# Fitting a nanobody to a Streptomyces DUF3558 protein

Our target is a Streptomyces protein containing a DUF3558 domain, and the sequence we have may be just one domain of it.

Here is the target: MISEPELVGGDGDVPIPPFSHGPAPAVEPEPDGERRAARRPWLWALGGALVASALWAGGLYAYQAVGPDLGGYRTPDDLCDEAELAALSTAFGKRDGASQEMHEVHEALDQVQCSVTFASGEQSFGADLSYALHKKTDPGPEFEPAETAPSWDDWEWEPVAGVGERAFYAQDDEGFAGLKVLDGQAVLTLFVSIHTEYDPETGEEPPEPDASAMSGAKDLMVEDMKTLMAGLRH

And here is the starting nanobody: QLQLVESGGGLVQAGGSLRLSCTASGSTLKSGWFRQGPGKEREFVASIYWPNGTTYYVDSVKGRFTISRDNAKNTLYLQMNSLKSEDTAVYYCAAKDIFSISDEIHWGKGTRVTVSS

This is the structural model for those sequences.
């Protein structure tokens, strides 16, 4: 029973002459419909292509503009202005001088350095501070203590909790201590050393430093590193 | 990249002297000399910590070899006196880049020292 396959009007199975129009009056047949249909198919395809291209181009542009999250880290004009090193000063004496050794600002990487000297009685102490801000790549996969040659460095780098994402500390018997910190896109290093004078004219080895003066340096270095990191973030 | 260029190797008679030089392309934290004798593993000879000039020597060269630096030229020296046949080796300059995020050691290509009797 096919009682009345209603044509036209909605169902795609039925060919349309939709709406054949019986009246002799100029009931608007769909002559404009044919012209509209012929114009509409390619006009709608063109409009769709333009919109899709604009969305794709806008998405690509926005993707290219996004850099990694820097965690609020900024590059100072002079790292020495951020490096109070107040905790180290309690053990090593007043800051006697500071010199910015490097300030390199590039699209992918900023690098700044500060060397600090502490005034002390019998021994002079120094701190060498480095700050690197990676603006394009993640430094995390490469942030590891490297292999050391025998008798060159006998440092055993130990993990340190509570400063940055990852941190390592090492100390030797010769009056050297190091702290390296990764915090997202920022890499910071702090080396503290006892200064000894080498005399190149005699070739004599300098006196052995009193490394007991480095006792407790780890906690002081961690405290000063935290203060520095907070200052480098707004 | 940190680059190291060695010079000053050569042939010398036992009891003689040589001076090796190594020029670095950038700042270093620690630099020094290693050597590899025929059929031997590379061994430490001497090092210097650049910030304060502290030096270290293997026992077999103490009193005979002197490591020194020239900060203005970024140049490391090894003065080798009273040379013995057992000092015959390829001598390598080594350094750590203070700016590296790793403690990677950079090596020169080496300079040969031959001590003849």
């Amino acid at each position: 029973m096919i009682s009345e396959p209603e044509l036209v009007g909605g169902d795609g199975d039925v060919p349309i002459p939709p709406f054949s129009h019986g009246p002799a009056p100029a009931v608007e047949p769909e002559p404009d419909g044919e012209r509209r249909a012929a114009r509409r198919p390619w006009l709608w395809a063109l409009g769709g292509a333009l919109v899709a291209s604009a969305l794709w181009a806008g998405g690509l542009y926005a993707y290219q503009a996004v850099g990694p999250d820097l965690g609020g880290y900024r590059t100072p004009d002079d790292l020495c202005d951020e490096a109070e090193l107040a905790a180290l000063s309690t053990a090593f004496g007043k800051r006697d001088g500071a010199s910015q050794e490097m300030h390199e600002v590039h699209e992918a990487l900023d690098q700044v350095q500060c060397s600090v000297t502490f005034a002390s009685g019998e021994q002079s102490f120094g701190a060498d501070l480095s700050y690197a801000l990676h603006k394009k790549t993640d430094p995390g996969p490469e942030f590891e203590p490297a292999e050391t040659a025998p008798s060159w460095d006998d440092w055993e780098w130990e993990p340190v909790a509570g400063v940055g994402e990852r941190a390592f500390y090492a100390q030797d018997d010769e009056g050297f201590a190091g702290l390296k910190v990764l915090d997202g896109q920022a890499v910071l290093t702090l080396f503290v050393s006892i200064h000894t004078e080498y005399d190149p004219e005699t070739g004599e080895e300098p006196p052995e430093p009193d490394a007991s003066a480095m006792s407790g340096a780890k906690d002081l270095m961690v405290e000063d590193m935290k203060t520095l990191m907070a200052g480098l973030r707004h | 990249q940190l680059q190291l260029v060695e010079s000053g190797g050569g042939l010398v008679q036992a009891g003689g002297s040589l001076r090796l030089s190594c020029t670095a392309s950038g700042s270093t934290l620690k630099s020094g000399w290693f050597r590899q004798g025929p059929g031997k593993e590379r061994e430490f000879v001497a090092s210097i910590y650049w910030p304060n000039g502290t030096t270290y020597y293997v026992d077999s060269v103490k009193g005979r070899f002197t490591i020194s630096r020239d900060n203005a030229k970024n140049t490391l020296y090894l003065q080798m006196n009273s040379l013995k046949s057992e000092d015959t080796a390829v001598y390598y300059c080594a350094a750590k880049d203070i700016f590296s995020i790793s403690d990677e050691i950079h090596w020169g290509k080496g300079t040969r020292v031959t001590v003849s009797s």

The site is a stretch of beta strands with their neighboring loops. On the strands, the target mixes polar residues such as Q111, D128 and K180 with hydrophobic ones such as F176 and F191. Its loops add F143, W152, D153 and H195. We number each chain sequentially, without an antibody numbering scheme.

Keep in mind that every structure and change in binding here is computed, and none is measured. A script chooses the substitutions and applies them to the best design so far, which I call the baseline.

## The binder's CDR2 and CDR3 loops

We begin in and beside CDR3, with A to N at position 94, F to Q at 99 and E to Y at 104. The starting nanobody has no reliable placement on the target, so we cannot say what these residues touch. The design comes out behind in the prediction. It cannot be placed either, which leaves no contacts to explain the result.

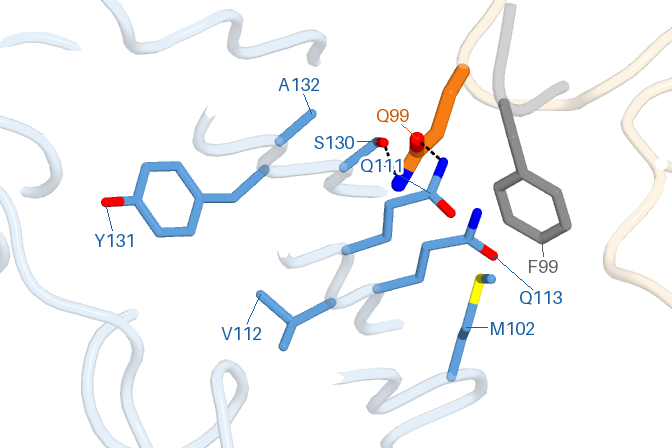
F to Q at binder position 99, with the old side chain gray, the new one orange, and target residues including M102, Q111 and S130 blue. Here and below, any dashes link polar atoms that lie close in one sampled model; only those that persist from model to model count as bonds in the text.

Now take P to F at position 51, in CDR2, again with no known contacts for the old residue. The predicted effect is positive, and this becomes our baseline. The nanobody now has a definite pose, with F51 against the target's A127, D128 and S193. The aromatic ring probably covers strand surface that proline cannot, though freeing the backbone may also help.

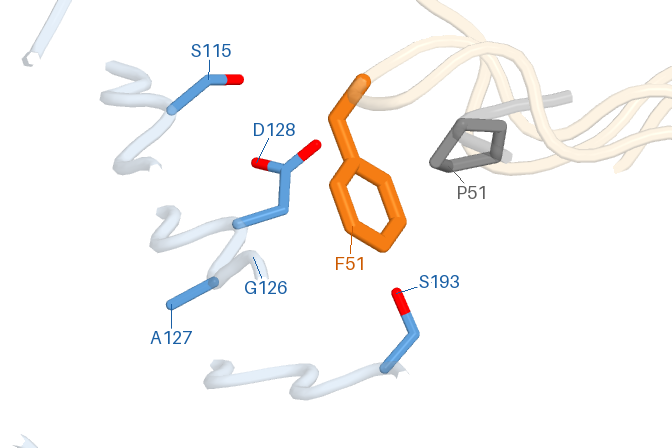
P to F at position 51, with target residues including A127, D128 and S193.

Next come G to S at position 53, I to R at 101 and D to Y at 103. G53 grazes target T196, I101 rests on target E142 and F143, and D103 just reaches target W157 and K180. This design falls far behind in the prediction, and its placement becomes uncertain. Arginine may be a poor match for the nonpolar contact at 101, but we cannot separate the three substitutions.

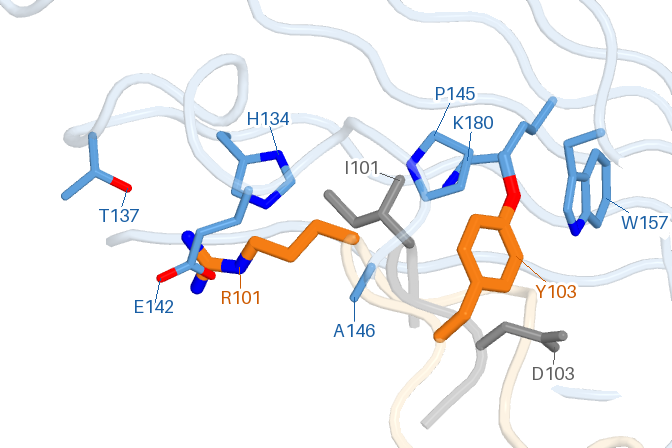
I to R at 101 and D to Y at 103, with target residues including E142, W157 and K180.

What about N to P at position 52 alone? The asparagine hydrogen-bonds to target S193 and lies against H195. The prediction is about level, so the baseline stays. Proline keeps the H195 contact and gives up the hydrogen bond, which suggests that this bond is dispensable.

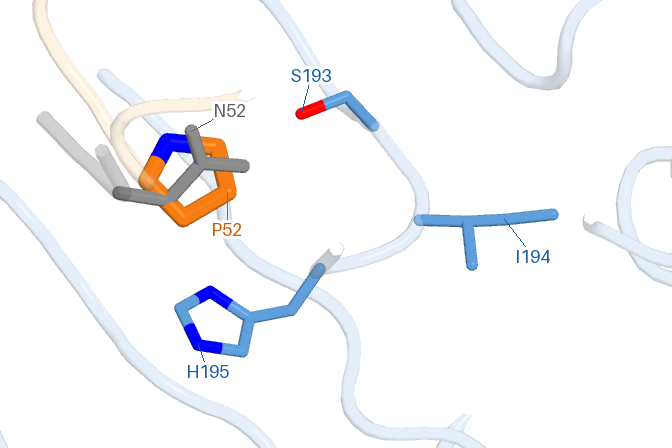
N to P at position 52, with target S193, I194 and H195.

Now combine N to P at position 52 with F to M at 51 and K to P at 96. F51 sits on its strand patch, while K96 leans on target W152 and forms a salt bridge with D153. The predicted effect is strongly negative, with no dependable pose. Since P52 is tolerated alone, suspicion falls on losing the ring at 51, constraining the backbone at 96, or both.

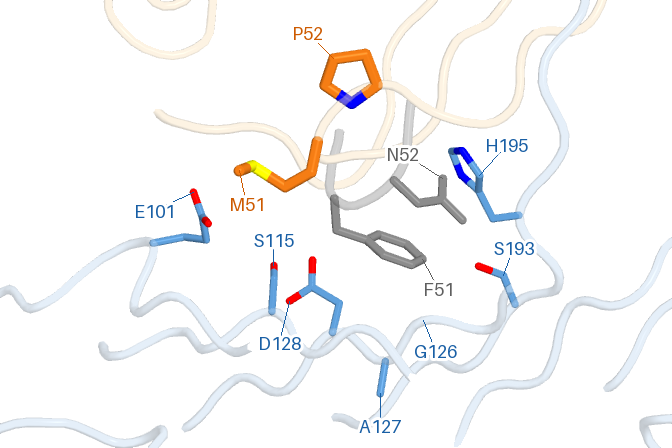
F to M at 51 and N to P at 52, laid onto the baseline's pose, with target residues including D128, S193 and H195.

Another design joins N to P at position 52 with S to R at 27 and F to D at 51. S27 only brushes target M102 and Q113, and F51, remember, touches target D128. It comes out behind in the prediction and has no clear placement. An aspartate beside D128 would plausibly be repelled, although R27 may share the blame.

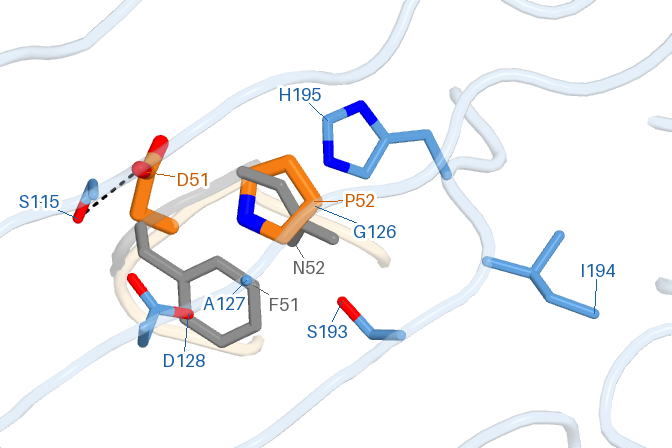
F to D at 51 and N to P at 52, with target residues including A127, D128 and H195.

## Around the target's W152, F176 and K180

Consider K to L at position 30, Y to R at 49 and N to S at 52. K30 touches target W152 and pairs with D153, Y49 lies on target F176, and N52 bonds to target S193. The predicted effect is large and negative, and the pose is no longer trustworthy. Losing a salt bridge while putting a charge against a phenylalanine is a reasonable explanation, though neither is tested alone.

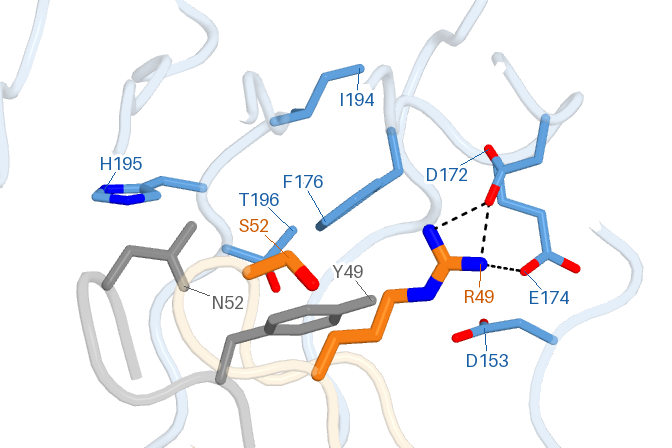
Y to R at 49 and N to S at 52, with target residues including F176 and H195.

Here is a single substitution, D to R at position 103, where the aspartate is at the edge of contact with target W157 and K180. The design comes out far behind in the prediction, without a settled pose. This time we know which position is responsible. A long, positive side chain near K180 probably brings repulsion, crowding or both.

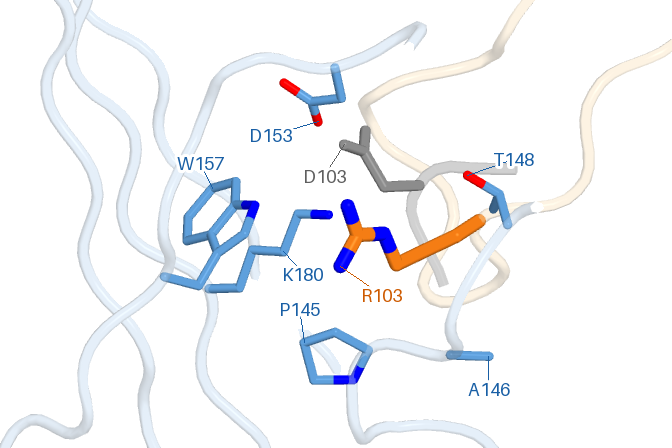
D to R at position 103, with target residues including W157 and K180.

Then we have S to G at position 47, Y to F at 49 and K to R at 96. S47 and K96 both touch target W152, K96 also pairs with D153, and Y49 meets target F176. The predicted effect is negative. These are chemically modest changes, and with no reliable pose, the contacts do not tell us why they hurt.

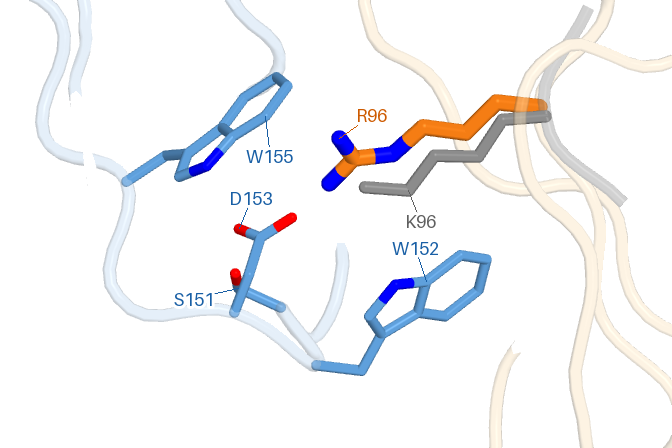
K to R at position 96, with target S151, W152, D153 and W155.

## The target's H195 and F143 loops and the strands between

Still on the F51 baseline, we make N to P at position 52, T to N at 54 and I to L at 101. N52 contacts target S193 and H195, T54 skims target F176 and I194 through T196, and I101 rests on target E142 and F143. This design comes out far ahead in the prediction, and we carry all three substitutions forward.

P52 stays against target H195. N54 hydrogen-bonds to the backbone of target I194 and T196, and to the T196 side chain, a job well suited to an amide that both donates and accepts. L101 keeps target F143, reaches K180, L182 and V187, and makes a backbone hydrogen bond to K180. Because P52 alone is neutral, the gain probably comes from 54, 101 or both.

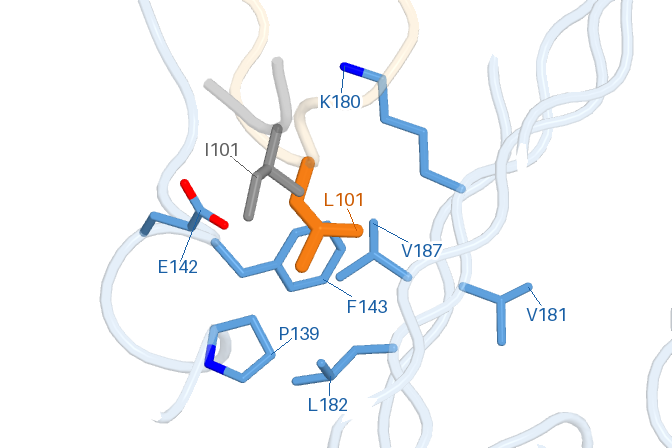
I to L at position 101, with target residues including F143, K180, L182 and V187.

Within CDR3, try F to T at position 99, S to T at 100 and S to Q at 102. F99 spreads across target strand residues including M102, Q111, V112 and S130. S100 lightly touches target E142, K180 and T189, and S102 has a backbone hydrogen bond to K180. The predicted effect is strongly negative. T100 takes over the bond to K180, but T99 scarcely reaches target Q111 and V187, and Q102 only grazes E142 and E144. The likeliest cost is the broad packing of the phenylalanine ring.

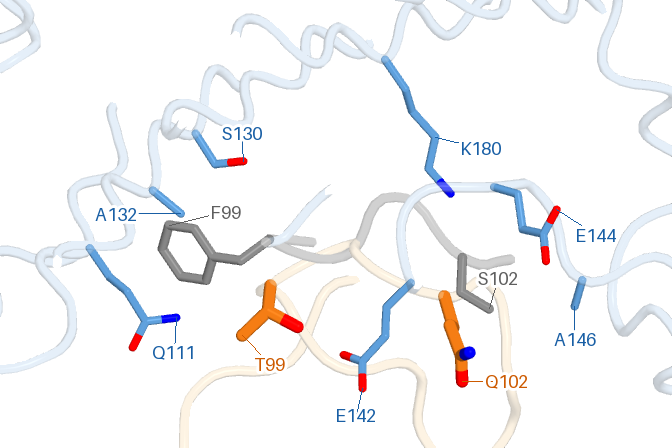
F to T at 99 and S to Q at 102, with target residues including Q111, S130, E142 and K180.

## The target's aromatic side chains and their neighbors

Now we make T to I at position 28, Y to L at 49 and K to I at 96. T28 has no lasting target contact, Y49 lies on target F176, and K96 has its contact with W152 and salt bridge to D153. The design comes out ahead in the prediction and becomes the baseline.

I28 still makes no steady contact, L49 keeps F176, and I96 keeps W152 without the salt bridge. Elsewhere, binder N71 gains a hydrogen bond to target E101, while binder I98 loses backbone hydrogen bonds to target S130 and T189. Branched hydrophobic side chains may fit these aromatic surfaces well, but no single substitution can take the credit.

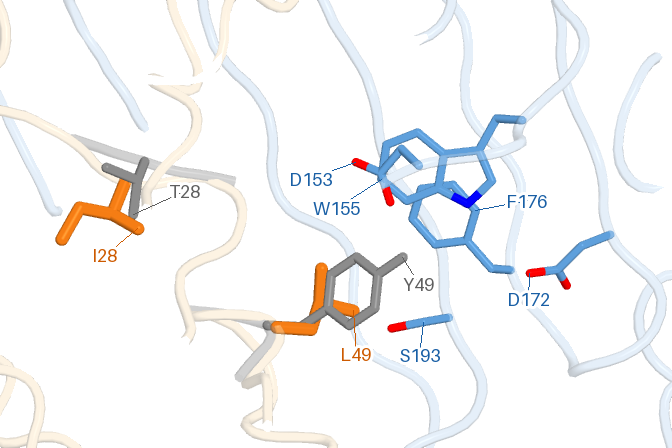
Y to L at 49 and T to I at 28, with target residues including W155 and F176.

From there, take P to F at position 52, L to P at 101 and D to G at 103. P52 touches target H195, and L101 contacts target P139, E142 through E144, and V187. D103 by now hydrogen-bonds to target W157 and forms a salt bridge with K180. The prediction hardly moves, so we keep the baseline.

F52 spreads onto target residues including F176, F191 and S193. Meanwhile, P101 retains only E142 and F143, and G103 loses both polar interactions. Gains in one loop may be offsetting losses in the other.

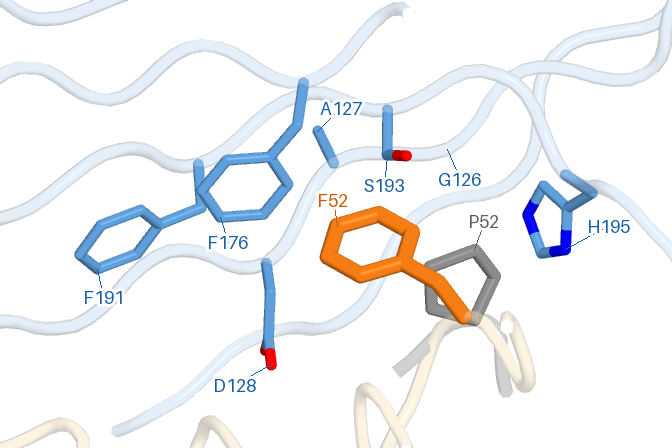
P to F at position 52, with target residues including F176, F191, S193 and H195.

Consider also N to S at position 54, F to V at 99 and D to Y at 103. N54 bonds to target I194 and T196, F99 covers the strands around target Q111, and D103 holds target W157 and K180. The design lands far behind in the prediction and cannot be placed with confidence. Shorter side chains at 54 and 99 may fall short of their partners, while tyrosine may crowd position 103.

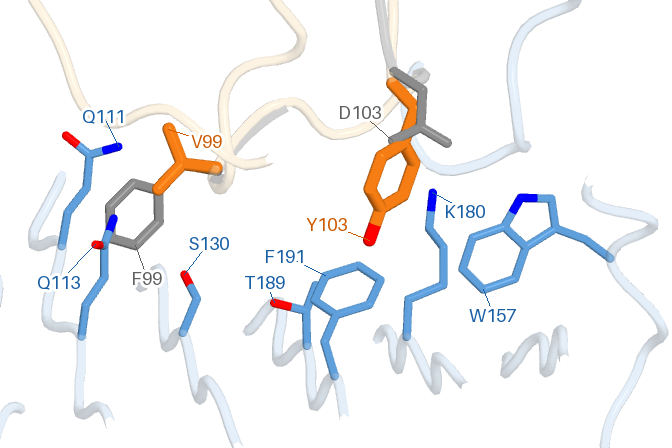
D to Y at 103 and F to V at 99, with target residues including Q111, S130, W157 and K180.

## The whole interface

Our best design has I28, L49, F51, P52, N54, I96 and L101 in place of the starting residues. It comes out far ahead of the start in the prediction, with a confidently modelled interface.

Here is its sequence: QLQLVESGGGLVQAGGSLRLSCTASGSILKSGWFRQGPGKEREFVASILWFPGNTYYVDSVKGRFTISRDNAKNTLYLQMNSLKSEDTAVYYCAAIDIFSLSDEIHWGKGTRVTVSS

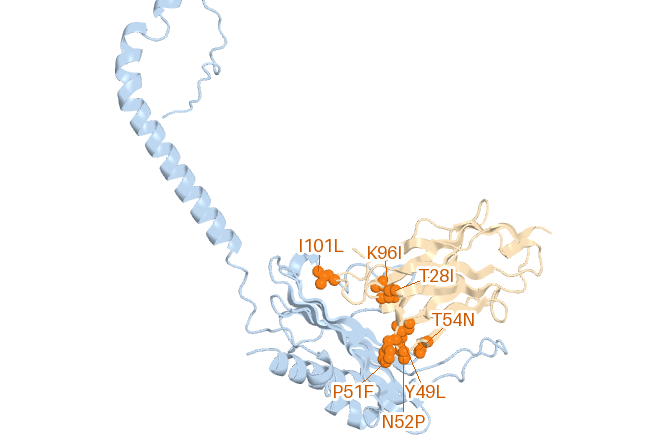
The final complex, with the target pale blue, the binder pale orange, and side chains that differ from the start as orange spheres.

So what does this target want from a binder? On its strands, the predictions favor aromatic rings at binder positions 51 and 99, with the cleanest evidence at 51. They favor an amide at 54 to bond with the target backbone, and leucine at 101 against target F143 and V187. Branched hydrophobic residues suit 49 and 96, although all of these last four preferences come from combined substitutions.

Around target W152, the favored design gathers binder K30, F34, F44, S47, I96 and I105. It also keeps salt bridges from binder K30 to target D153 and from binder D103 to target K180. Position 52 is more forgiving, accepting asparagine, proline and, in combination, phenylalanine.

The clearest thing to avoid is arginine at 103. With less certainty, the predictions also disfavor tyrosine there, arginine at 49 or 101, an acid at 51, proline at 96, and smaller side chains in place of the ring at 99.